The nanobody covered a largely helical surface, edged by loops, on an SMP domain-containing protein from Sordariomycetidae. The target sequence may represent just one domain of that protein.

Target: MSTTEQQQLPSREELQQRAVEGHPITTDEVSKIAKTEAELTDGRGPIAGGVAATAQSLKAKQEHFIEVASEVSHKPVNEVTREDAAAVESAEARLLGHRPPKGSTAATIQSIADKNERLMSETKEES

Starting nanobody: QVQLQQSGGGLVQAGGSLRLSCAASGRTFSLYDMGWFRQAPGKEREFVGGIKGIFNSPTYADSVRGRFTISRDDAKATVYLQMNSLKPEDTAVYYCATGRNTRDLEKESKYDIWGQGTQVTVSS

The predicted pose of the binder on its target:
Amino acid sequence: MSTTEQQQLPSREELQQRAVEGHPITTDEVSKIAKTEAELTDGRGPIAGGVAATAQSLKAKQEHFIEVASEVSHKPVNEVTREDAAAVESAEARLLGHRPPKGSTAATIQSIADKNERLMSETKEES
Amino acid sequence: QVQLQQSGGGLVQAGGSLRLSCAASGRTFSLYDMGWFRQAPGKEREFVGGIKGIFNSPTYADSVRGRFTISRDDAKATVYLQMNSLKPEDTAVYYCATGRNTRDLEKESKYDIWGQGTQVTVSS
């Protein structure tokens, strides 16, 4: 365990927290992490389970979550479906590393979708 | 697209509390980033706090951290600014603003749509 070299790389926990709070992990940052990690491992480059691999994975998960949630956000609220909610839940869960909690984006979209489904069922009964 | 309707505000004694409201249009409100800004007479508009919509993640300026809280009510499509322990220097016109996927909640230029503002006056 090296006490001096730990200050040159962000921790995996730090990267995770940044990602779930919506702070971008950029391509430039991943490259800088990979270079620093390679220097610490005698030029072997990114390794499985390393900090650079973690940063790249979180970047991809964050980008995917943003893409999926943004597509839903462009819909009229009455057109949000349970399929939309399931897609957002899957993307957010992958980013978080666990099921999205109450108050999450996934929970919000699920609530909207459930309301829409209930209203649609009520409309069919009246016709 | 999104429209903002502000409410709340008014006159309060120092140490008191107020809750400001910012109601977005009923479409997709919860996925938009929201910022709160304030402008005191003779000063530049400054960031107070904000929330990243798809991350539901609040951020606060240092001057209000611990005293102000941002929350949202999905059923009402409304974001709130709960202001506690108010001080005379909190006196200002408060604005809410929204934008899509802002990278930096503190930058005014990233916000497309602004509320009209609401006056908060804190007396000694």

At the outset, the binder's I54 and F55 in CDR2 lay against target F65 and I66, its L31 in CDR1 met target S73 and I109, and its R100 in CDR3 rested on target H74. The structures, and every verdict on whether binding rose, fell or held, came from computation rather than measurement. Each step was made on the parent sequence, the best design up to that point, which only an improvement replaced.

## Step 1: Position 26

G26L, at the start of CDR1, gave a predicted binder comparable to the starting sequence. Neither glycine nor leucine kept any contact with the target, so the added hydrophobic surface apparently had nothing to meet.

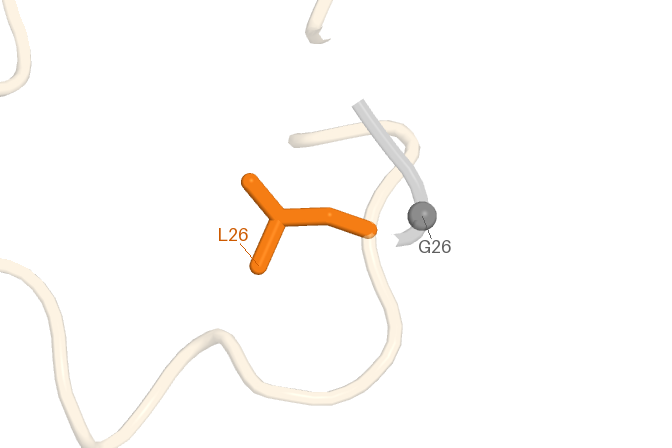
G26L, with the old residue in gray and the new in orange; target residues, blue in other close-ups, are too distant to appear. The close-ups each come from a single predicted structure, whose polar contacts are dashed; the text goes by what most predictions agree on, which may be fewer bonds.

## Step 2: Positions 31 and 55

L31Q/F55H made a far poorer predicted binder. L31 had lain against target S73 and I109, and F55 between target V20, E21 and G22 on one side and Q62, F65 and I66 on the other. The variant could not be placed reliably. Both replacements were more polar and probably cost hydrophobic packing, though their shares could not be separated.

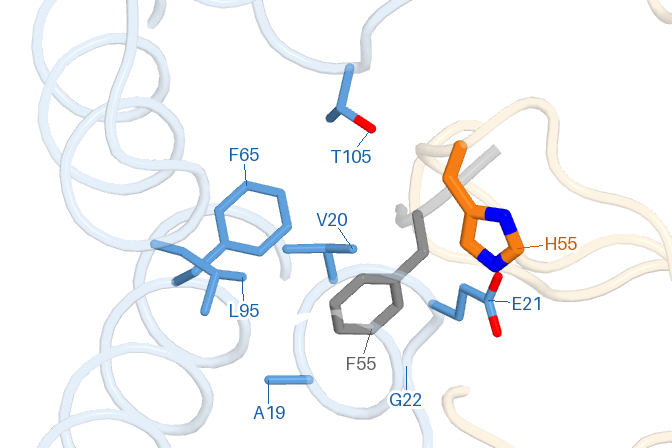
F55H, overlaid on the earlier pose, with target V20, E21, G22, F65 and L95.

## Step 3: Position 101

With N101D in CDR3, predicted binding was essentially unchanged. Asparagine had only grazed target S70, and aspartate hydrogen-bonded to it. The cost of drawing a carboxylate out of water may have cancelled that gain.

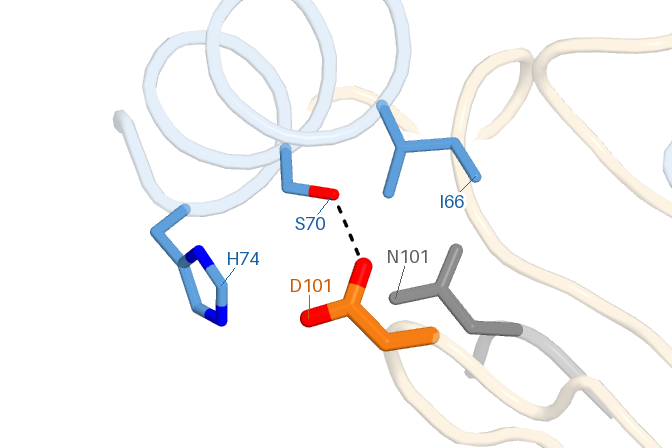
N101D beside target I66, S70 and H74.

## Step 4: Positions 100 and 101

R100Y/N101T produced a better predicted binder and became the parent sequence. Where arginine had met only target H74, tyrosine also covered S73. Threonine settled against target A69 and S70, with a backbone hydrogen bond to the latter. Elsewhere, binder F55 reached target L95 and binder R103 formed a salt bridge with target E63. Together, the substitutions seemed to seat CDR3 more closely along the helix.

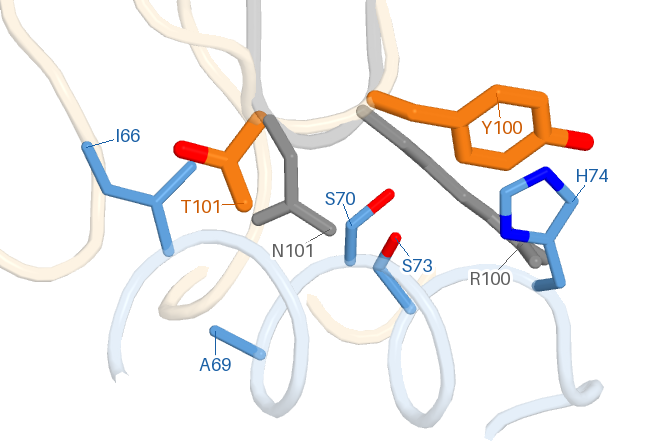
R100Y/N101T with target A69, S70, S73 and H74, the old binder overlaid on the new pose.

## Step 5: Positions 27 and 100

The R27L/Y100W variant was a much poorer predicted binder. R27, in CDR1, had merely brushed target V77, whereas Y100 had covered target S73 and H74. No dependable binding mode remained. The larger indole may have fitted badly, but R27L could also have contributed.

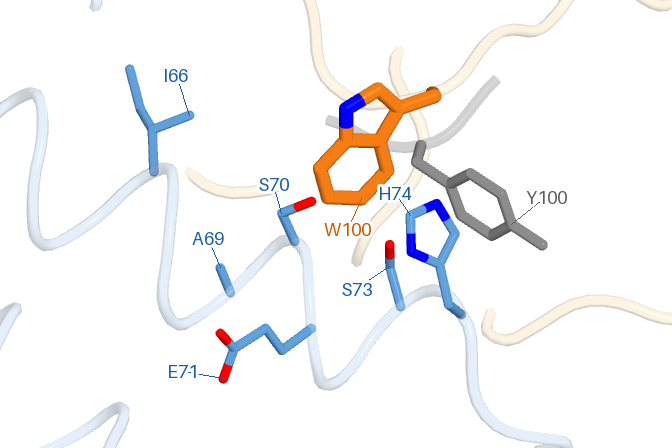
Y100W near target S70, E71, S73 and H74.

## Step 6: Position 31

L31M yielded a poorer predicted binder. Methionine kept leucine's contacts with target V72, S73 and I109 but lost A69, as did the binder's T101. Branched leucine probably filled this spot better than a flexible, unbranched chain.

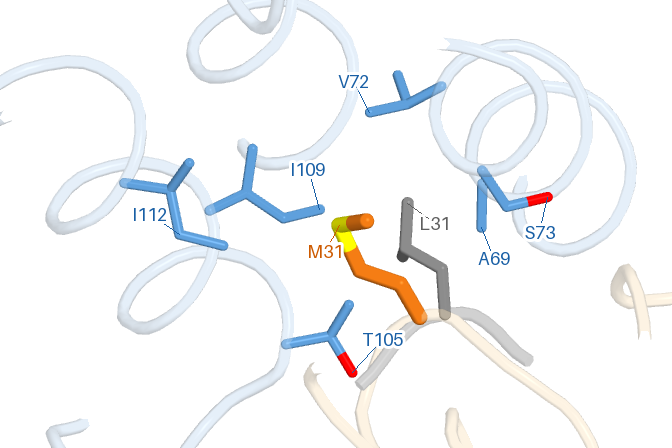
L31M among target A69, V72, S73 and I109.

## Step 7: Position 52

K52R in CDR2 left a far poorer predicted binder. Lysine had made no lasting contact in the parent sequence, and arginine only skimmed target G22. The losses lay elsewhere: binder F55 left target L95, and binder T101 lost target A69 and its backbone hydrogen bond to S70. The bulkier guanidinium may have shifted how the loops sat.

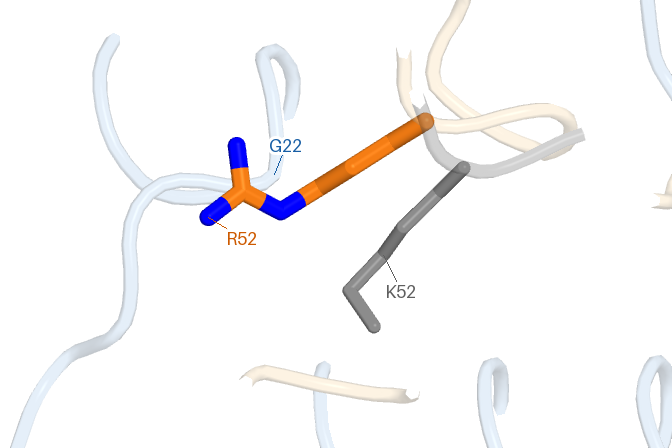
K52R next to target G22.

## Step 8: Serine at position 53

G53S, also in CDR2, made for a much poorer predicted binder. Glycine had scarcely touched target T105, yet with serine the complex could not be modelled with confidence. So slight a contact does not explain the drop; the loop may have needed a backbone shape that favors glycine.

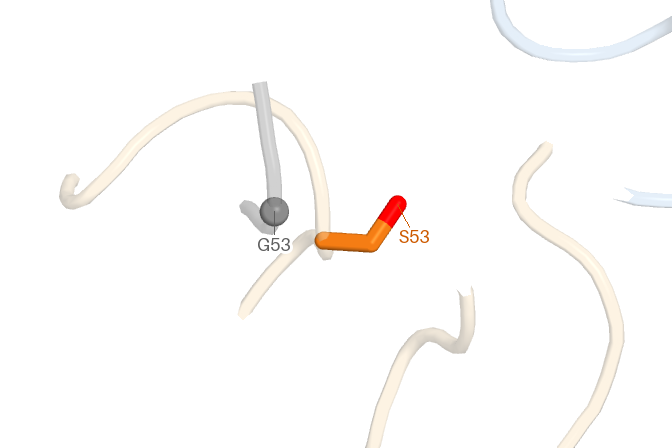
G53S, with no target residue near enough to show.

## Step 9: Lysine at position 53

G53K was likewise a far poorer predicted binder. Glycine's glancing contact with target T105 again gave way to an uncertain placement. That a small neutral residue and a long charged one fared alike suggested that the turn tolerated side chains poorly.

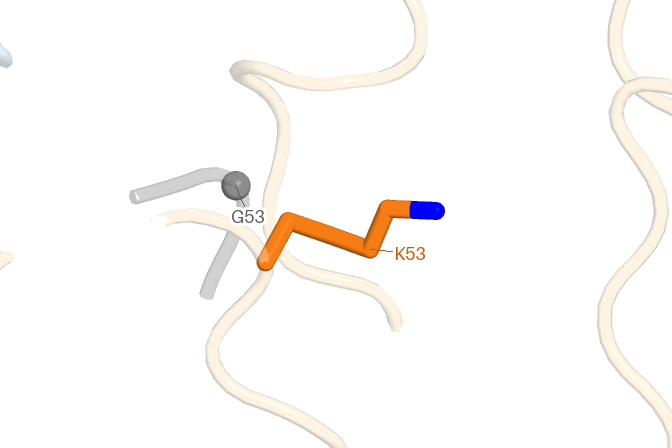
G53K, with no target residue within drawing range.

## Step 10: Positions 29 and 109

F29S/S109E, spanning CDR1 and CDR3, gave a better predicted binder, and both substitutions were carried forward. Neither position held a contact with the target before or after. However, binder S30 gained a hydrogen bond to target T108, and binder T101 a backbone hydrogen bond to target S73. The benefit was presumably indirect, through loop conformation, and could not be assigned to either substitution alone.

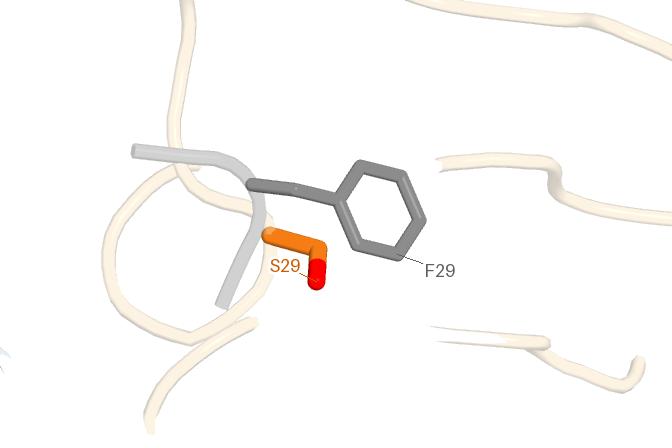
F29S, the old binder overlaid on the new pose, with no target residue close enough to show.

## Step 11: Position 103

R103K in CDR3 was about as good a predicted binder as the parent sequence, which was retained. Arginine's packing and salt bridge with target E63 gave way to faint contacts with E63 and I66. The bridge apparently contributed little, as is common for ion pairs exposed to water.

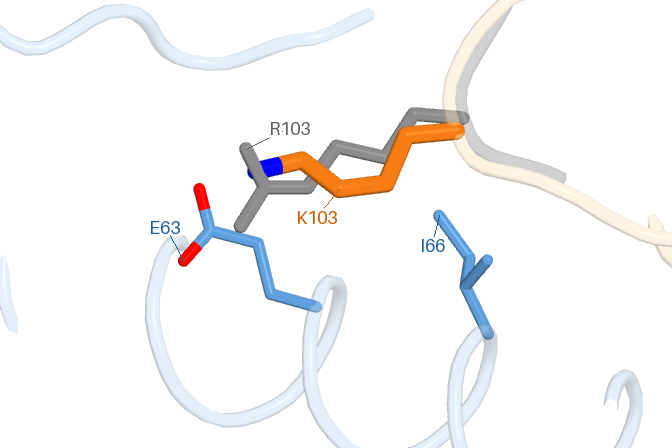
R103K with target E63 and I66.

## Step 12: Positions 30 and 55

S30A/F55R resulted in a far poorer predicted binder. S30 had hydrogen-bonded to target T108 and, through backbone, to T105, while F55 had nestled among target E21, G22, F65, I66 and L95. The variant found no convincing position. A charge in that largely nonpolar site was a plausible cause, although the missing serine hydroxyl may also have mattered.

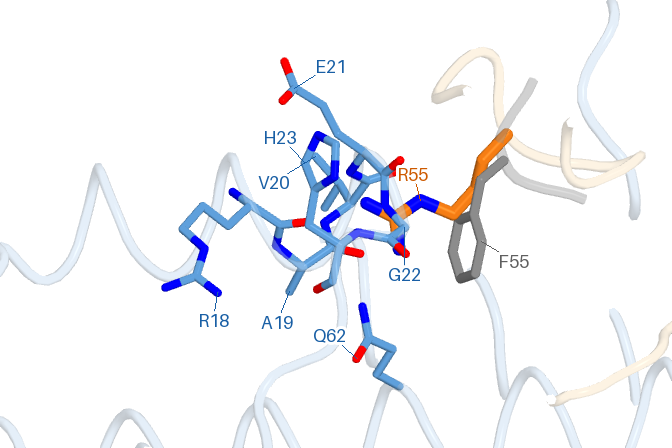
F55R, overlaid on the earlier pose, with target R18 through H23 and Q62.

## Step 13: Position 32

Y32F in CDR1 made a poorer predicted binder. The ring still lay on target S73, but without the hydroxyl its hydrogen bond to that residue's backbone was gone. Binder S30 also lost its bond to target T108. New packing of binder F55 on target V20, and of binder R103 on target I66, seemingly failed to compensate.

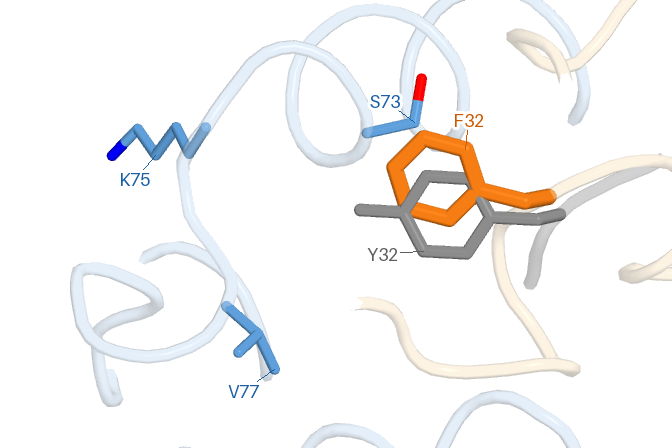
Y32F beside target S73, K75 and V77.

## Step 14: Proline at position 101

With T101P the nanobody became a better predicted binder, and this was the new parent sequence. Proline gave up threonine's backbone hydrogen bonds to target S70 and S73, but packed against S73 as well as A69 and S70. Binder K52 gained a hydrogen bond to the backbone of target G22, while binder L31 lost target V72 and I109. The ring may have stiffened CDR3 in a shape that matched the helix.

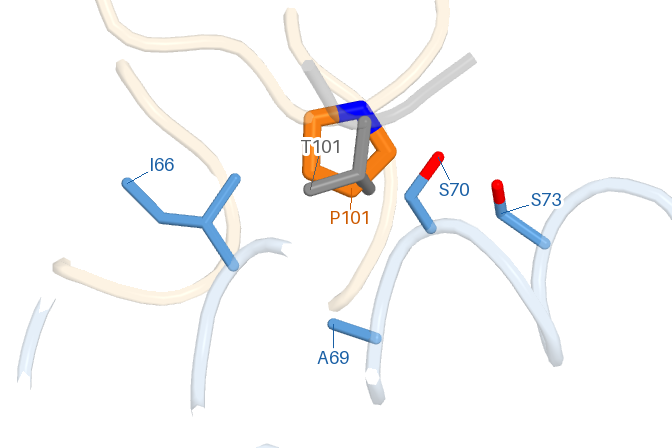
T101P against target I66, A69, S70 and S73.

## Step 15: Positions 28 and 100

T28P/Y100R was neither a clearly better nor a clearly poorer predicted binder, and was not kept. In CDR1, proline retained threonine's contact with target T108 and added I112. Arginine, like tyrosine, lay on target S73 and H74, and it added a hydrogen bond to the S73 backbone. The substitutions could have been individually neutral or have offset each other.

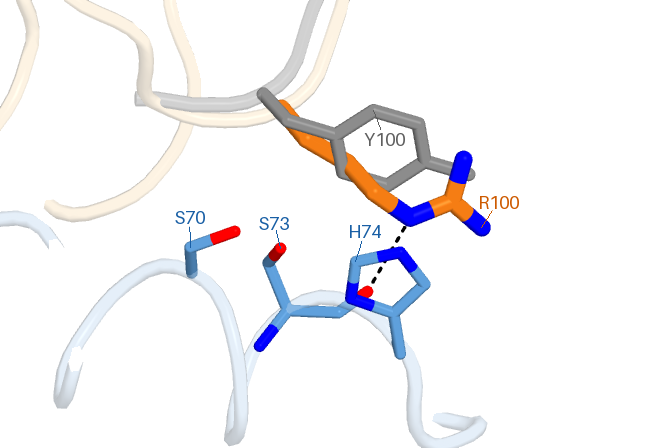
Y100R with target S70, S73 and H74.

## Step 16: Position 54

I54V in CDR2 gave a poorer predicted binder. Valine still touched target F65 and T105, gaining a backbone hydrogen bond to the latter, but no longer reached I66 or A69. Isoleucine's extra carbon appeared to be worth more than the new bond.

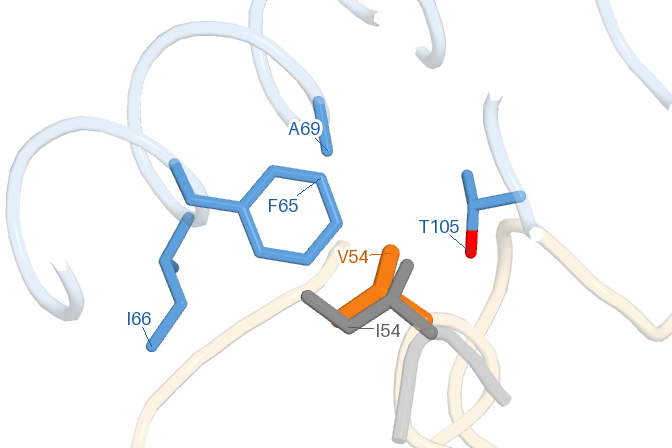
I54V among target F65, I66, A69 and T105.

## Step 17: Positions 30 and 100

The S30V/Y100R variant was a poorer predicted binder. Valine traded serine's hydrogen bonds for packing on target T105, T108 and I109. Arginine hydrogen-bonded to target S73 and H74 but packed only on H74. Binder T28 lost target T108 and binder P101 lost target S73, although binder L31 regained target V72 and I109. Either substitution could have been responsible.

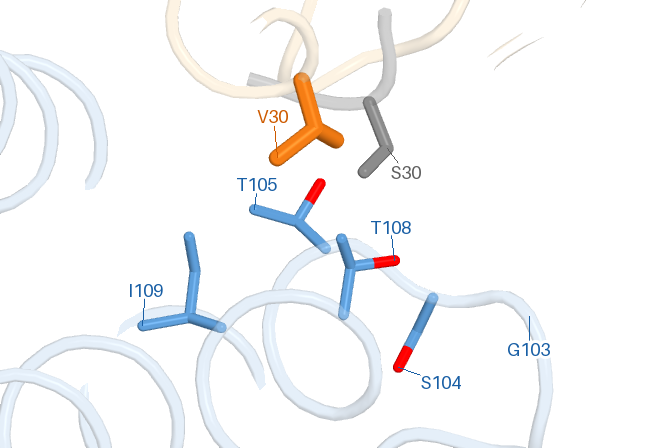
S30V near target T105, T108 and I109.

## Step 18: Position 100

On its own, Y100R made a poorer predicted binder. Arginine both packed against and hydrogen-bonded to target S73 and H74, and binder L31 regained target V72 and I109. However, binder T28, S30 and P101 lost their respective contacts with target T108, T105 and S73, so tyrosine may have held the whole interface in better register. By comparison, T28P had probably offset this penalty in step 15, and S30V need not have caused the decline in step 17.

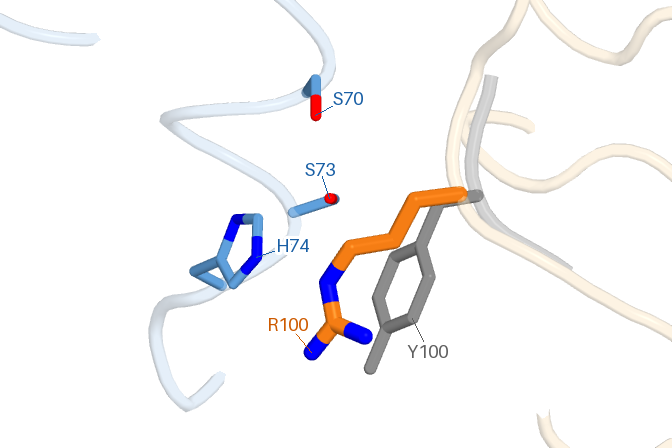
Y100R beside target S70, S73 and H74.

## The resulting design

The best design came from step 14. It carried F29S/R100Y/N101P/S109E relative to the starting nanobody and was a far better predicted binder, with a confidently modelled interface.

Final sequence: QVQLQQSGGGLVQAGGSLRLSCAASGRTSSLYDMGWFRQAPGKEREFVGGIKGIFNSPTYADSVRGRFTISRDDAKATVYLQMNSLKPEDTAVYYCATGYPTRDLEKEEKYDIWGQGTQVTVSS

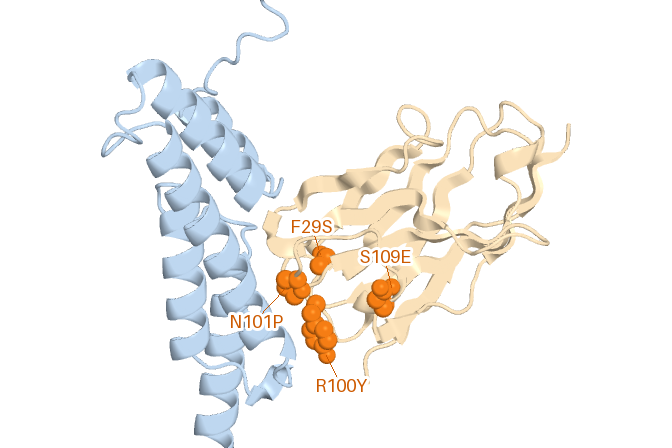
The final complex, with the target in pale blue, the binder in pale orange and side chains that differ from the start as orange spheres.

## What this target wants

The predictions favored a hydrophobic anchor in the binder's CDR2: isoleucine at 54, long enough to reach target I66 and A69, and phenylalanine at 55, between target E21 and G22 and the helix bearing F65. Beside them, the binder did best with lysine at 52 and glycine at 53.

Farther along that helix, target A69, S70, S73 and H74 were best matched by the binder's branched L31, compact P101 and aromatic Y100, with its Y32 hydrogen-bonding to the target backbone. Binder T28 and S30 met target T108, and position 28 also appeared to accept proline. Binder S29 and E109 helped as a pair without direct contact.

The predictions disfavored adding a side chain at binder position 53, shortening 54, removing the hydroxyl at 32, placing methionine at 31, and introducing arginine alone at 52 or 100. Polar or charged residues at 55 and tryptophan at 100 also looked risky, though each was tried only alongside another substitution. Overall, an extra hydrogen bond was a less reliable guide to predicted binding than a close fit shared across all three loops.